A nanobody against the RelE toxin: what mutations do at the interface

The target is the addiction module toxin RelE, a bacterial protein.

Target sequence: MRIFATTAYERAIRKLITDVAREEMESTIAAKPDGSLRIPGTGGIRKLRWAGSGRGKRGGIRVIYYYSATLDSVYMLTAYAKADRDDLTPTDKRVLSRLVAAIKKGGAEG

Starting nanobody, numbered sequentially along the chain shown: QVQLVESGGGLVQAGGSLRLSCAASGSISGADKVGWYRQAPGKQRELVAAIYPLGFTIYADSVKGRFTLSRDNAKNTVYLQMNSLKPEDTAVYYCNVLLEGSYWGQGTQVTVSS

Co-folded model of the target and the binder:
């Protein structure tokens, strides 16, 4: 299982959680990459809700990723704090969907 | 048809820097991906870095923080700045552009000596 991260994700996640919490969260995704619900209309993008240090502590974050079973790879796309936003905008979904389409095109068909 | 020509490869000592360039014969502004792959002897070709539409950039874990991918659409050129080079970075580096099909350069050799 390979994990890739966009530069947008790298910048966002550094502001949101510690390196230790990030490693735990990414390991959890890698163990069950198809476990999170898909976001409709995005070509398979998934959203994970992550509390970081346990239940009821601080506000959670949302981690947006794409899993390709074909490539055996996870692509970490972006993240945000629940306190800062409720959901991805239609523009966000369109942008991320185009990224996923390009990943699929470049990886499988070549 | 787009043709890609890599340059900037060579021999460098560990800790050194190189800048790879990839000149395209046509516009790359509409590409679904522009980036670099590398292949070491006896190994499979691997993605090093790629720019996807709308500015999303991906790096392989092994090069994060050391390599910077950029492009100049006006010059139809893709660049890979490689800093803090390690012997493990020794490989042939290939420019790749995904348009209506996948286009590849001939490759440029990078050799990092200890």
């Amino acid at each position: 299982m390979r994990i890739f991260a966009t530069t947008a994700y790298e910048r966002a996640i550094r502001k949101l959680i510690t390196d230790v919490a990030r490693e735990e969260m990414e390991s959890t995704i890698a163990a069950k990459p198809d476990g999170s619900l898909r976001i409709p209309g995005t070509g398979g993008i998934r959203k994970l809700r992550w509390a970081g240090s346990g239940r009821g502590k601080r506000g959670g974050i949302r981690v947006i990723y794409y899993y390709s079973a074909t490539l055996d790879s996870v692509y970490m796309l972006t993240a945000y704090a629940k306190a800062d936003r409720d959901d991805l905008t239609p523009t966000d979904k369109r942008v991320l969907s185009r990224l996923v389409a390009a990943i699929k095109k470049g990886g499988a068909e070549g | 048809q787009v043709q890609l020509v890599e340059s900037g490869g060579g021999l460098v000592q560990a800790g050194g820097s190189l800048r790879l360039s990839c000149a395209a014969s046509g516009s790359i502004s509409g590409a679904d991906k522009v980036g670099w792959y590398r292949q070491a002897p006896g190994k499979q070709r691997e993605l090093v870095a790629a720019i996807y539409p709308l500015g999303f950039t991906i790096y392989a874990d092994s090069v994060k923080g050391r390599f910077t991918l950029s492009r100049d659409n006006a010059k139809n050129t893709v660049y890979l700045q490689m800093n803090s080079l390690k012997p493990e970075d020794t490989a042939v580096y290939y420019c790749n552009v995904l348009l209506e099909g996948s286009y590849w350069g001939q490759g440029t050799q990078v050799t990092v000596s200890s």

The structures and binding effects described here are all computed estimates, and only experiments could confirm them.

What happens when the starting nanobody takes three mutations together: tyrosine 52 to phenylalanine and phenylalanine 56 to tryptophan, both in CDR2, and serine 102 to asparagine in CDR3?

Result: This candidate is predicted to strengthen binding, and it becomes the running best. Residue 52 keeps its packing on the target's Leu99, Ala102 and Ile103 without the tyrosine hydroxyl. Trp56 holds the contacts Phe56 had, with the target's Thr6, Ala8, Val95, Leu96 and Leu99, and adds Thr78. Ser102 had no steady contact, whereas the Asn102 side chain hydrogen-bonds to the backbone of the target's Lys105. A larger aromatic at 56 and a new polar contact at 102 may both help, but the three mutations came together, so none can be credited alone.

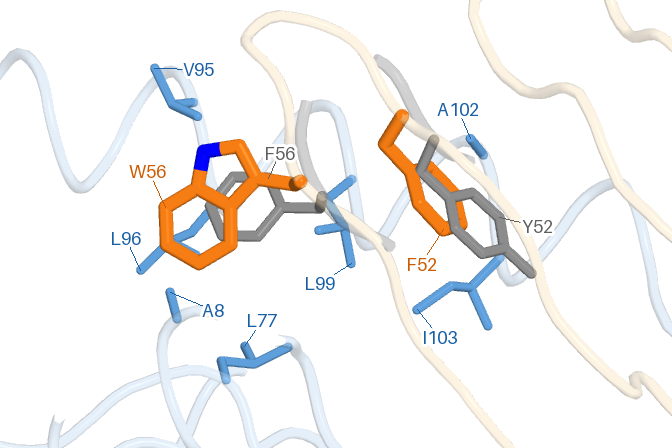
Close-up of phenylalanine 56 to tryptophan and tyrosine 52 to phenylalanine, with the old side chains in gray, the new ones in orange and target residues, including Val95, Leu99, Ala102 and Ile103, in blue. Only one of the repeated predictions is pictured each time, with dashes for its possible hydrogen bonds; the description keeps to bonds found in a majority of the models.

What does phenylalanine 52 to asparagine do, in the middle of CDR2?

Result: It is expected to reduce affinity by a large margin, so the running best stays. Phe52 packs on the target's Leu99, Ala102 and Ile103, a greasy patch. With asparagine, the model no longer settles on a reliable placement against the target. A likely reason is that a small polar side chain is a poor substitute for an aromatic ring on a hydrophobic surface.

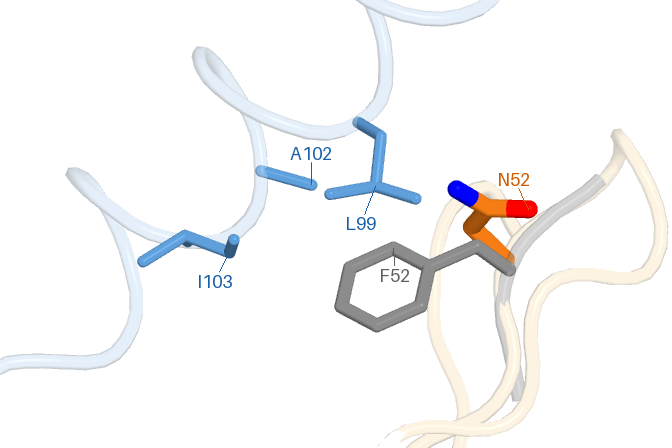
Close-up of phenylalanine 52 to asparagine, laid onto the earlier design's pose, with the target's Leu99, Ala102 and Ile103.

What if the neighboring CDR2 residue changes, proline 53 to phenylalanine?

Result: This candidate scores above the running best and replaces it. Pro53 rested only on the target's Arg98, while Phe53 reaches Val95, Arg98 and Leu99. There are costs: Trp56 gives up Val95, and Tyr59 loses both a backbone pairing with the target's Ala5 and its packing on Thr7. The backbone of Thr57 gains a hydrogen bond to Thr7. The broader hydrophobic contact made by the larger side chain probably outweighs the losses.

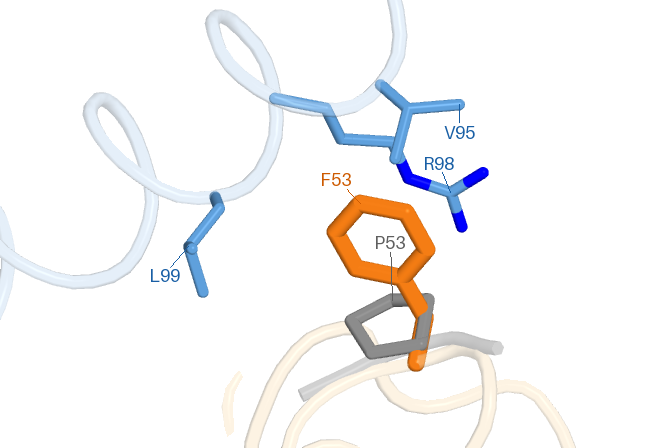
Close-up of proline 53 to phenylalanine, with the target's Val95, Arg98 and Leu99.

How does the interface respond to isoleucine 58 to phenylalanine, near the end of CDR2?

Result: Binding is predicted to weaken greatly, and the running best is kept. Ile58 packs on the target's Phe4, Thr6 and Ile103. Once phenylalanine takes its place, no dependable arrangement of the complex emerges. The aromatic ring is bulkier than isoleucine and may simply be too large for this spot.

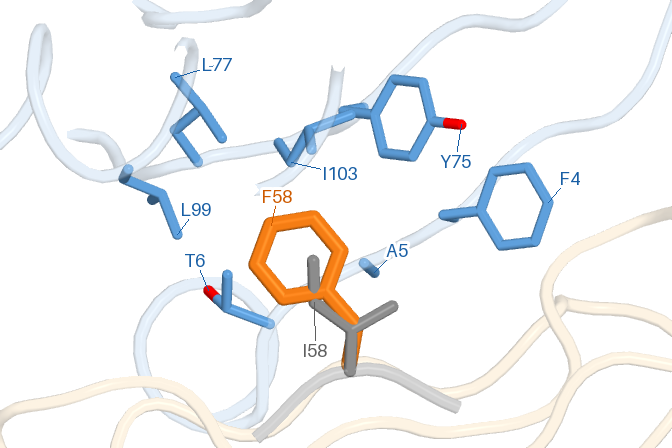
Close-up of isoleucine 58 to phenylalanine, with target residues including Phe4, Thr6, Tyr75 and Ile103.

What about three mutations spread over the three loops: aspartate 32 to glutamate in CDR1, isoleucine 58 to phenylalanine in CDR2 and leucine 98 to glutamine in CDR3?

Result: The combination is expected to hurt badly, and the running best stands. Before the change, Asp32 forms a salt bridge with the target's Arg98, Ile58 packs on Phe4, Thr6 and Ile103, and Leu98 packs on Ala102 and Lys105. Afterwards none of the three has a trustworthy position. The mutation at 58 was already predicted to be very damaging by itself, so it may account for much of this; the shares of the other two cannot be separated here.

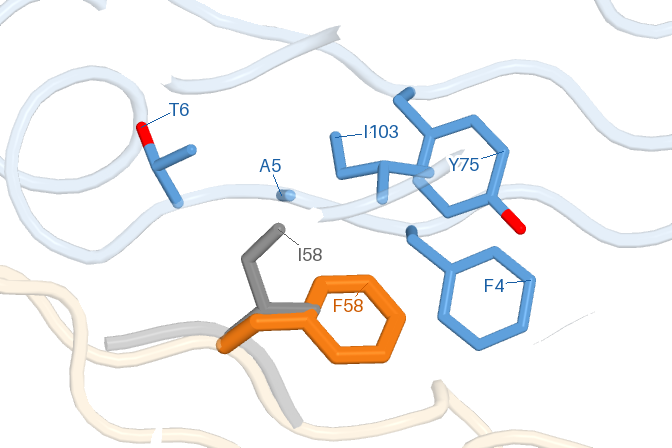
Close-up of isoleucine 58 to phenylalanine, laid onto the earlier design's pose, with target residues including Phe4, Thr6 and Ile103.

Does phenylalanine 52 to tyrosine, which restores the starting residue in CDR2, make a difference now?

Result: It scores below the running best, which therefore remains. The nanobody adopts a different pose, in which Tyr52 packs on the target's Thr91 and Val95 rather than on Leu99, Ala102 and Ile103. In the starting design tyrosine did pack on that second group, so it can sit there. The added hydroxyl may be less welcome in the present hydrophobic setting, though the contacts do not show why the pose moves.

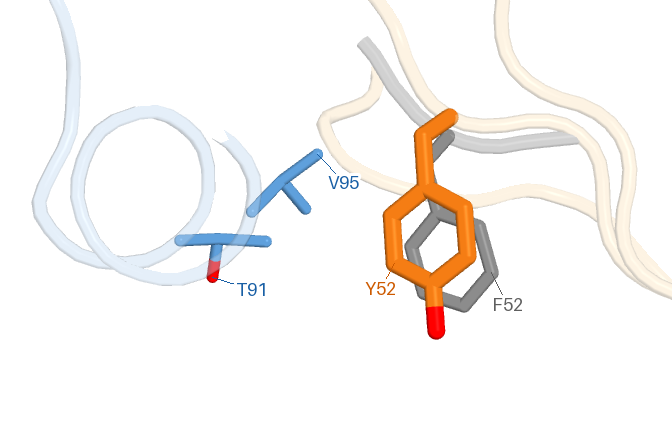
Close-up of phenylalanine 52 to tyrosine, with the old binder laid onto the new pose and the target's Thr91 and Val95.

What follows from tryptophan 56 to leucine, also in CDR2?

Result: The mutation is expected to reduce affinity, and the running best is unchanged. Trp56 packs on the target's Thr6, Ala8, Leu96 and Leu99. Leu56 keeps only faint contact with Thr7, Ala8 and Leu99. Leucine is hydrophobic too, so the likely problem is size: it is too small to cover the same surface.

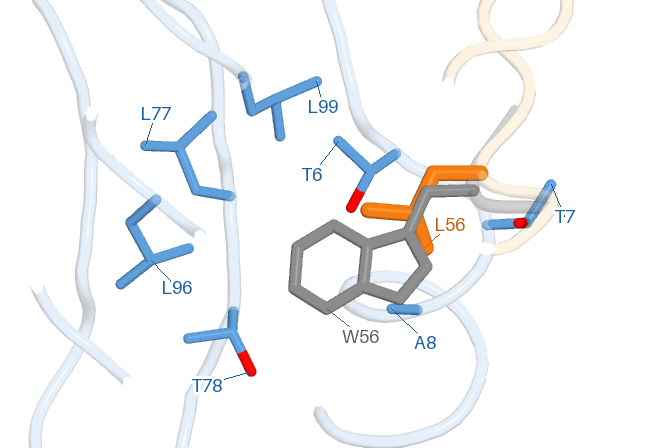
Close-up of tryptophan 56 to leucine, with target residues including Thr6, Ala8, Leu96 and Leu99.

What does removing most of a side chain do in tyrosine 59 to alanine, at the far end of CDR2?

Result: This candidate is predicted to bind about as well as the running best, which is retained. Tyr59 has only slight contact with the target's Phe4 and Ala5, and Ala59 is much the same. The tyrosine ring seems to contribute little in this pose.

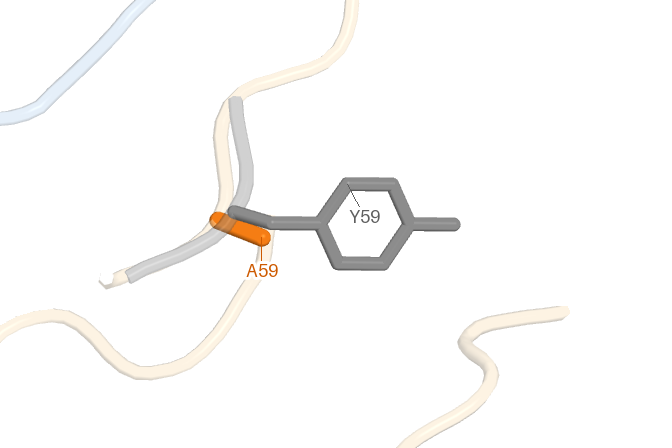
Close-up of tyrosine 59 to alanine, where no target residue is close enough to be drawn.

What if lysine 33 in CDR1 becomes leucine while, in CDR2, leucine 54 becomes tyrosine and tryptophan 56 becomes asparagine?

Result: Together these are predicted to weaken binding severely, so the running best holds. The Lys33 side chain hydrogen-bonds to the backbone of the target's Ala102, Leu54 packs on Val95, and Trp56 covers Thr6, Ala8, Leu96 and Leu99. None of the replacements can be placed with confidence. Losing a polar contact at 33 and a large aromatic at 56 would both plausibly hurt, but the candidate does not tell the three effects apart.

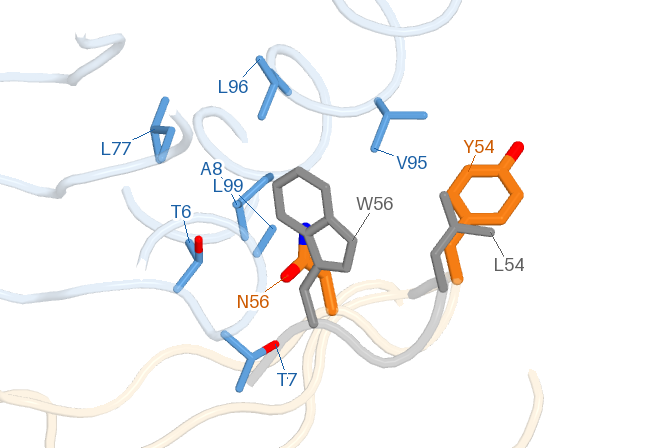
Close-up of tryptophan 56 to asparagine and leucine 54 to tyrosine, with target residues including Thr6, Ala8, Val95, Leu96 and Leu99.

What is the effect of threonine 57 to isoleucine, in CDR2 beside the target's Thr7?

Result: It is expected to enhance affinity by a large margin, and this candidate becomes the running best. The hydrogen bonds between residue 57 and Thr7 run through the nanobody's backbone, and they survive the change of side chain. The one listed difference is a small loss, Ala60 no longer packing on the target's Phe4. Isoleucine is more hydrophobic than threonine, which may help, but the contacts themselves do not explain so large a gain.

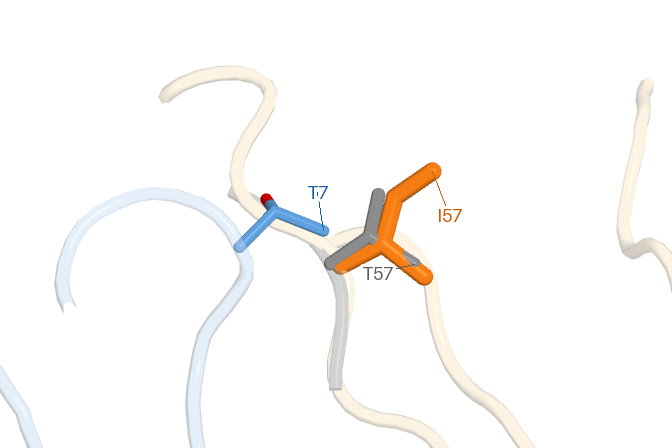
Close-up of threonine 57 to isoleucine, with the target's Thr7.

How does the nanobody fare with lysine 33 to arginine in CDR1, plus phenylalanine 52 to tryptophan and leucine 54 to isoleucine in CDR2?

Result: The candidate scores far below the running best, which stays in place. On paper the direct contacts persist: Arg33 still bonds to the backbone of the target's Ala102, Trp52 still packs on Leu99, Ala102 and Ile103, and Ile54 still packs on Val95. Nearby, however, Ile58 loses its packing on Ile103, and Trp104 shifts from Gly106 to Gly107. Crowding by the larger tryptophan is one possible cause, but this set alone cannot assign the blame.

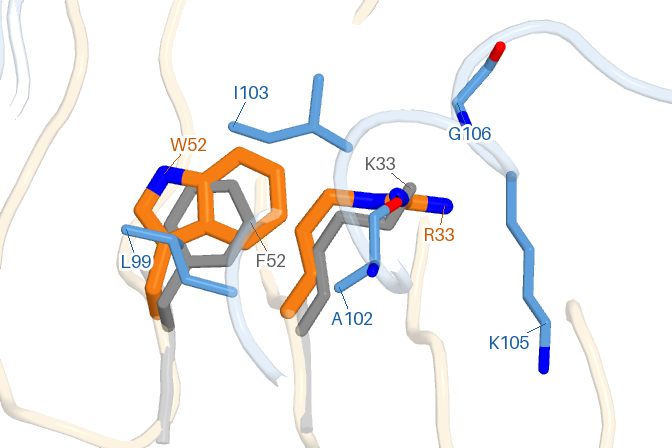
Close-up of phenylalanine 52 to tryptophan and lysine 33 to arginine, with target residues including Leu99, Ala102, Ile103 and Lys105.

And phenylalanine 52 to tryptophan by itself?

Result: Alone, it is still predicted to weaken binding greatly, and the running best remains. Trp52 touches the same three target residues as Phe52. Asp32 even gains a salt bridge with the target's Lys105, but the Lys33 bond to the backbone of Ala102 disappears, and Ile58 again loses Ile103. The bulkier ring probably disturbs its surroundings even though its own contacts look intact.

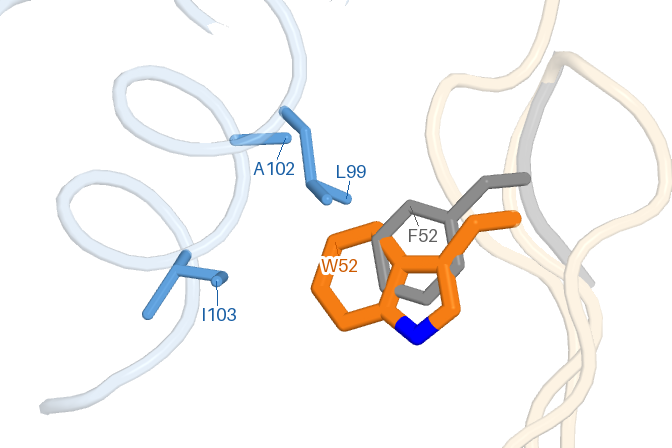
Close-up of phenylalanine 52 to tryptophan, with the target's Leu99, Ala102 and Ile103.

What do three hydrophobic-leaning mutations do together: leucine 54 to valine and tyrosine 59 to phenylalanine in CDR2, and leucine 98 to phenylalanine in CDR3?

Result: They are expected to hurt, and the running best is kept. Val54 has only weak contact with the target's Val95 and Leu99, where Leu54 packed firmly on Val95. Phe59 stays as loosely placed as Tyr59, and Phe98 still packs on Ala102 and Lys105. The shorter side chain at 54 is a plausible weak point, though the three mutations are not separated.

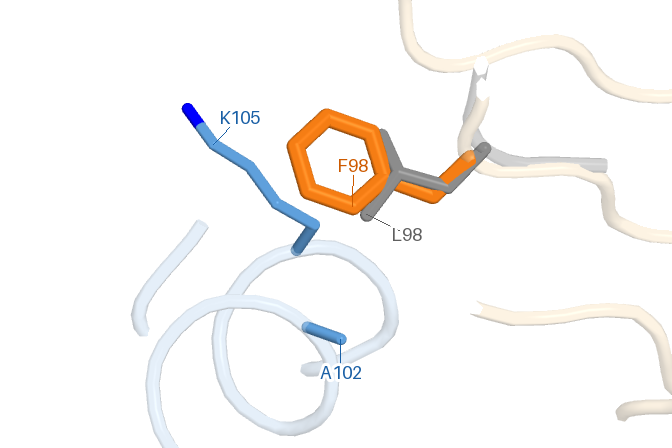
Close-up of leucine 98 to phenylalanine, with the target's Ala102 and Lys105.

What does one extra carbon do in aspartate 32 to glutamate, in CDR1?

Result: This candidate scores below the running best, so nothing is carried forward. Glu32 keeps the salt bridge with the target's Arg98 and also packs on it, so the contacts give no reason for the decline. The longer side chain may fit less comfortably, but that is only a guess.

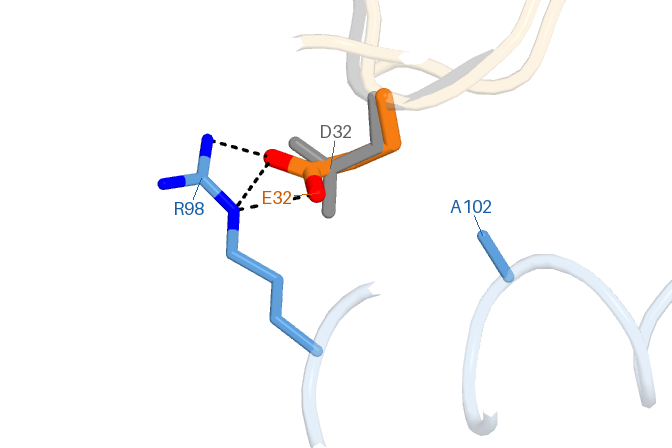
Close-up of aspartate 32 to glutamate, with the target's Arg98 and Ala102.

What if phenylalanine 52 in CDR2 becomes glycine?

Result: Affinity is expected to fall sharply, and the running best stays. The ring that packed on the target's Leu99, Ala102 and Ile103 is gone, and the modeled complex loses its definition. Glycine has no side chain with which to fill a hydrophobic contact.

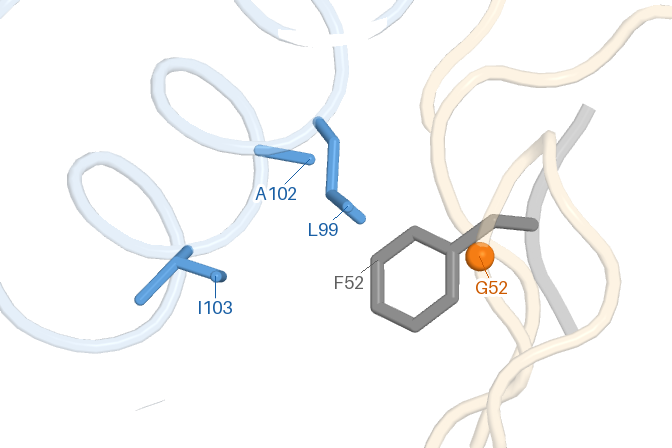
Close-up of phenylalanine 52 to glycine, with the target's Leu99, Ala102 and Ile103.

What happens with aspartate 32 to tryptophan in CDR1, joined by isoleucine 57 to tyrosine and tyrosine 59 to valine in CDR2?

Result: The trio is predicted to weaken binding drastically, leaving the running best as it was. Asp32 had a salt bridge with the target's Arg98, which uncharged tryptophan cannot form. Ile57 had its backbone bonds to Thr7, and Tyr59 touched Phe4 and Ala5 lightly. No reliable position is found for any replacement. The lost charge is a reasonable suspect, but not an isolated one.

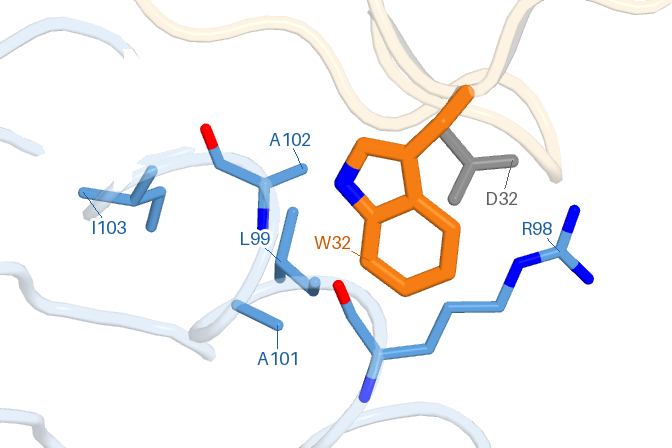
Close-up of aspartate 32 to tryptophan, laid onto the earlier design's pose, with target residues including Arg98, Leu99 and Ala102.

Can asparagine 102 to lysine, in CDR3, do the same job?

Result: It is expected to reduce affinity, and the running best remains. The Lys102 side chain still hydrogen-bonds to the backbone of the target's Lys105 and adds packing on Gly110. Elsewhere, the Lys33 bond to the backbone of Ala102 is lost, as is one of Ile57's backbone bonds to Thr7. Those losses may outweigh the local gain.

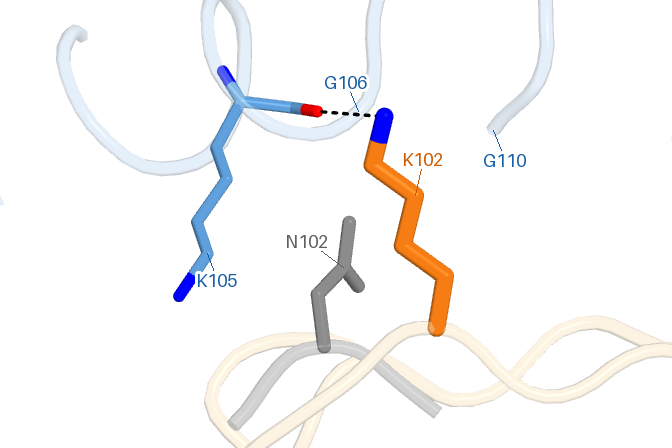
Close-up of asparagine 102 to lysine, with the target's Lys105, Gly106 and Gly110.

And tyrosine 59 to leucine, at the end of CDR2?

Result: The change scores below the running best, which is left as it was. Leu59 grazes the target's Phe4 and Ala5 just as Tyr59 did, and Ala60 even gains packing on Phe4. These contacts do not explain the drop.

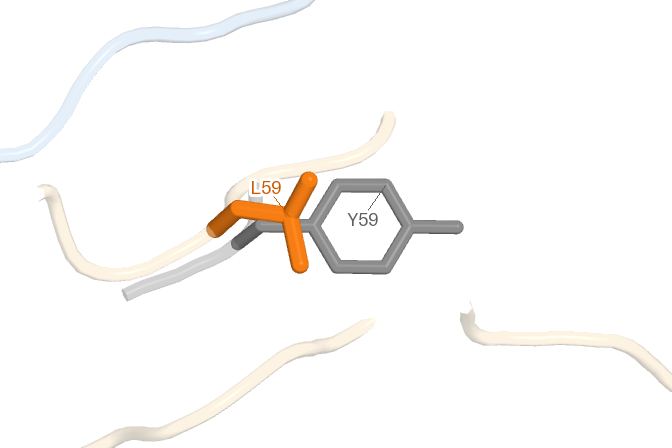
Close-up of tyrosine 59 to leucine, where no target residue is close enough to be drawn.

The overall best is the candidate that carries phenylalanine 52, phenylalanine 53, tryptophan 56, isoleucine 57 and asparagine 102. It is predicted to bind far more strongly than the starting nanobody, with a confidently modeled interface.

Final sequence: QVQLVESGGGLVQAGGSLRLSCAASGSISGADKVGWYRQAPGKQRELVAAIFFLGWIIYADSVKGRFTLSRDNAKNTVYLQMNSLKPEDTAVYYCNVLLEGNYWGQGTQVTVSS

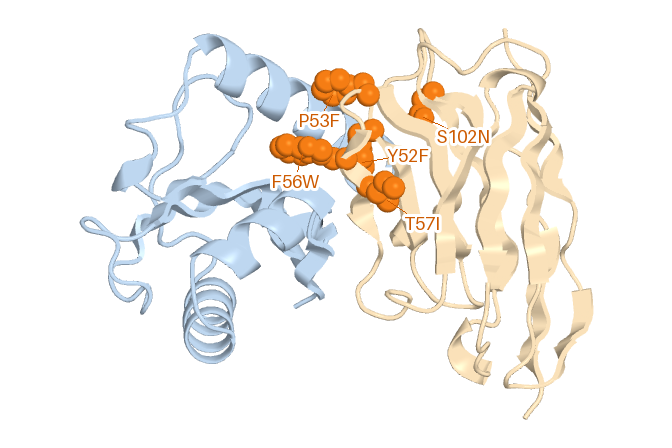
The whole final complex, with the target in pale blue, the binder in pale orange and the side chains that differ from the start as orange spheres.

What, then, does this target want from a binder? The predictions favor a hydrophobic CDR2 laid against the target's helix residues Val95 to Ile103 and its strand around Phe4 to Ala8. Position 52 wants phenylalanine: asparagine and glycine give up the contact, tryptophan appears too bulky, and tyrosine falls short in the later background. Position 53 gains from phenylalanine over proline, and 56 favors tryptophan over the smaller leucine. At 57, isoleucine is strongly favored over threonine, for reasons the contacts leave open. Position 58 should stay isoleucine, since phenylalanine is costly there. Leucine at 54 is worth keeping, although its replacements were only tried in combinations.

Around this core, the predictions favor aspartate at 32, facing Arg98, over even the closely similar glutamate. Lysine at 33 and asparagine at 102 bond to the target's backbone; lysine at 102 does less well, while the changes at 33 came only in company. Leucine at 98 also packs well, but its alternatives were never isolated. Position 59 tolerates alanine but not leucine, so light contact does not mean that any residue will do. The things to avoid are small or polar side chains at 52, extra bulk at 52 or 58, and the assumption that preserved contacts guarantee preserved binding.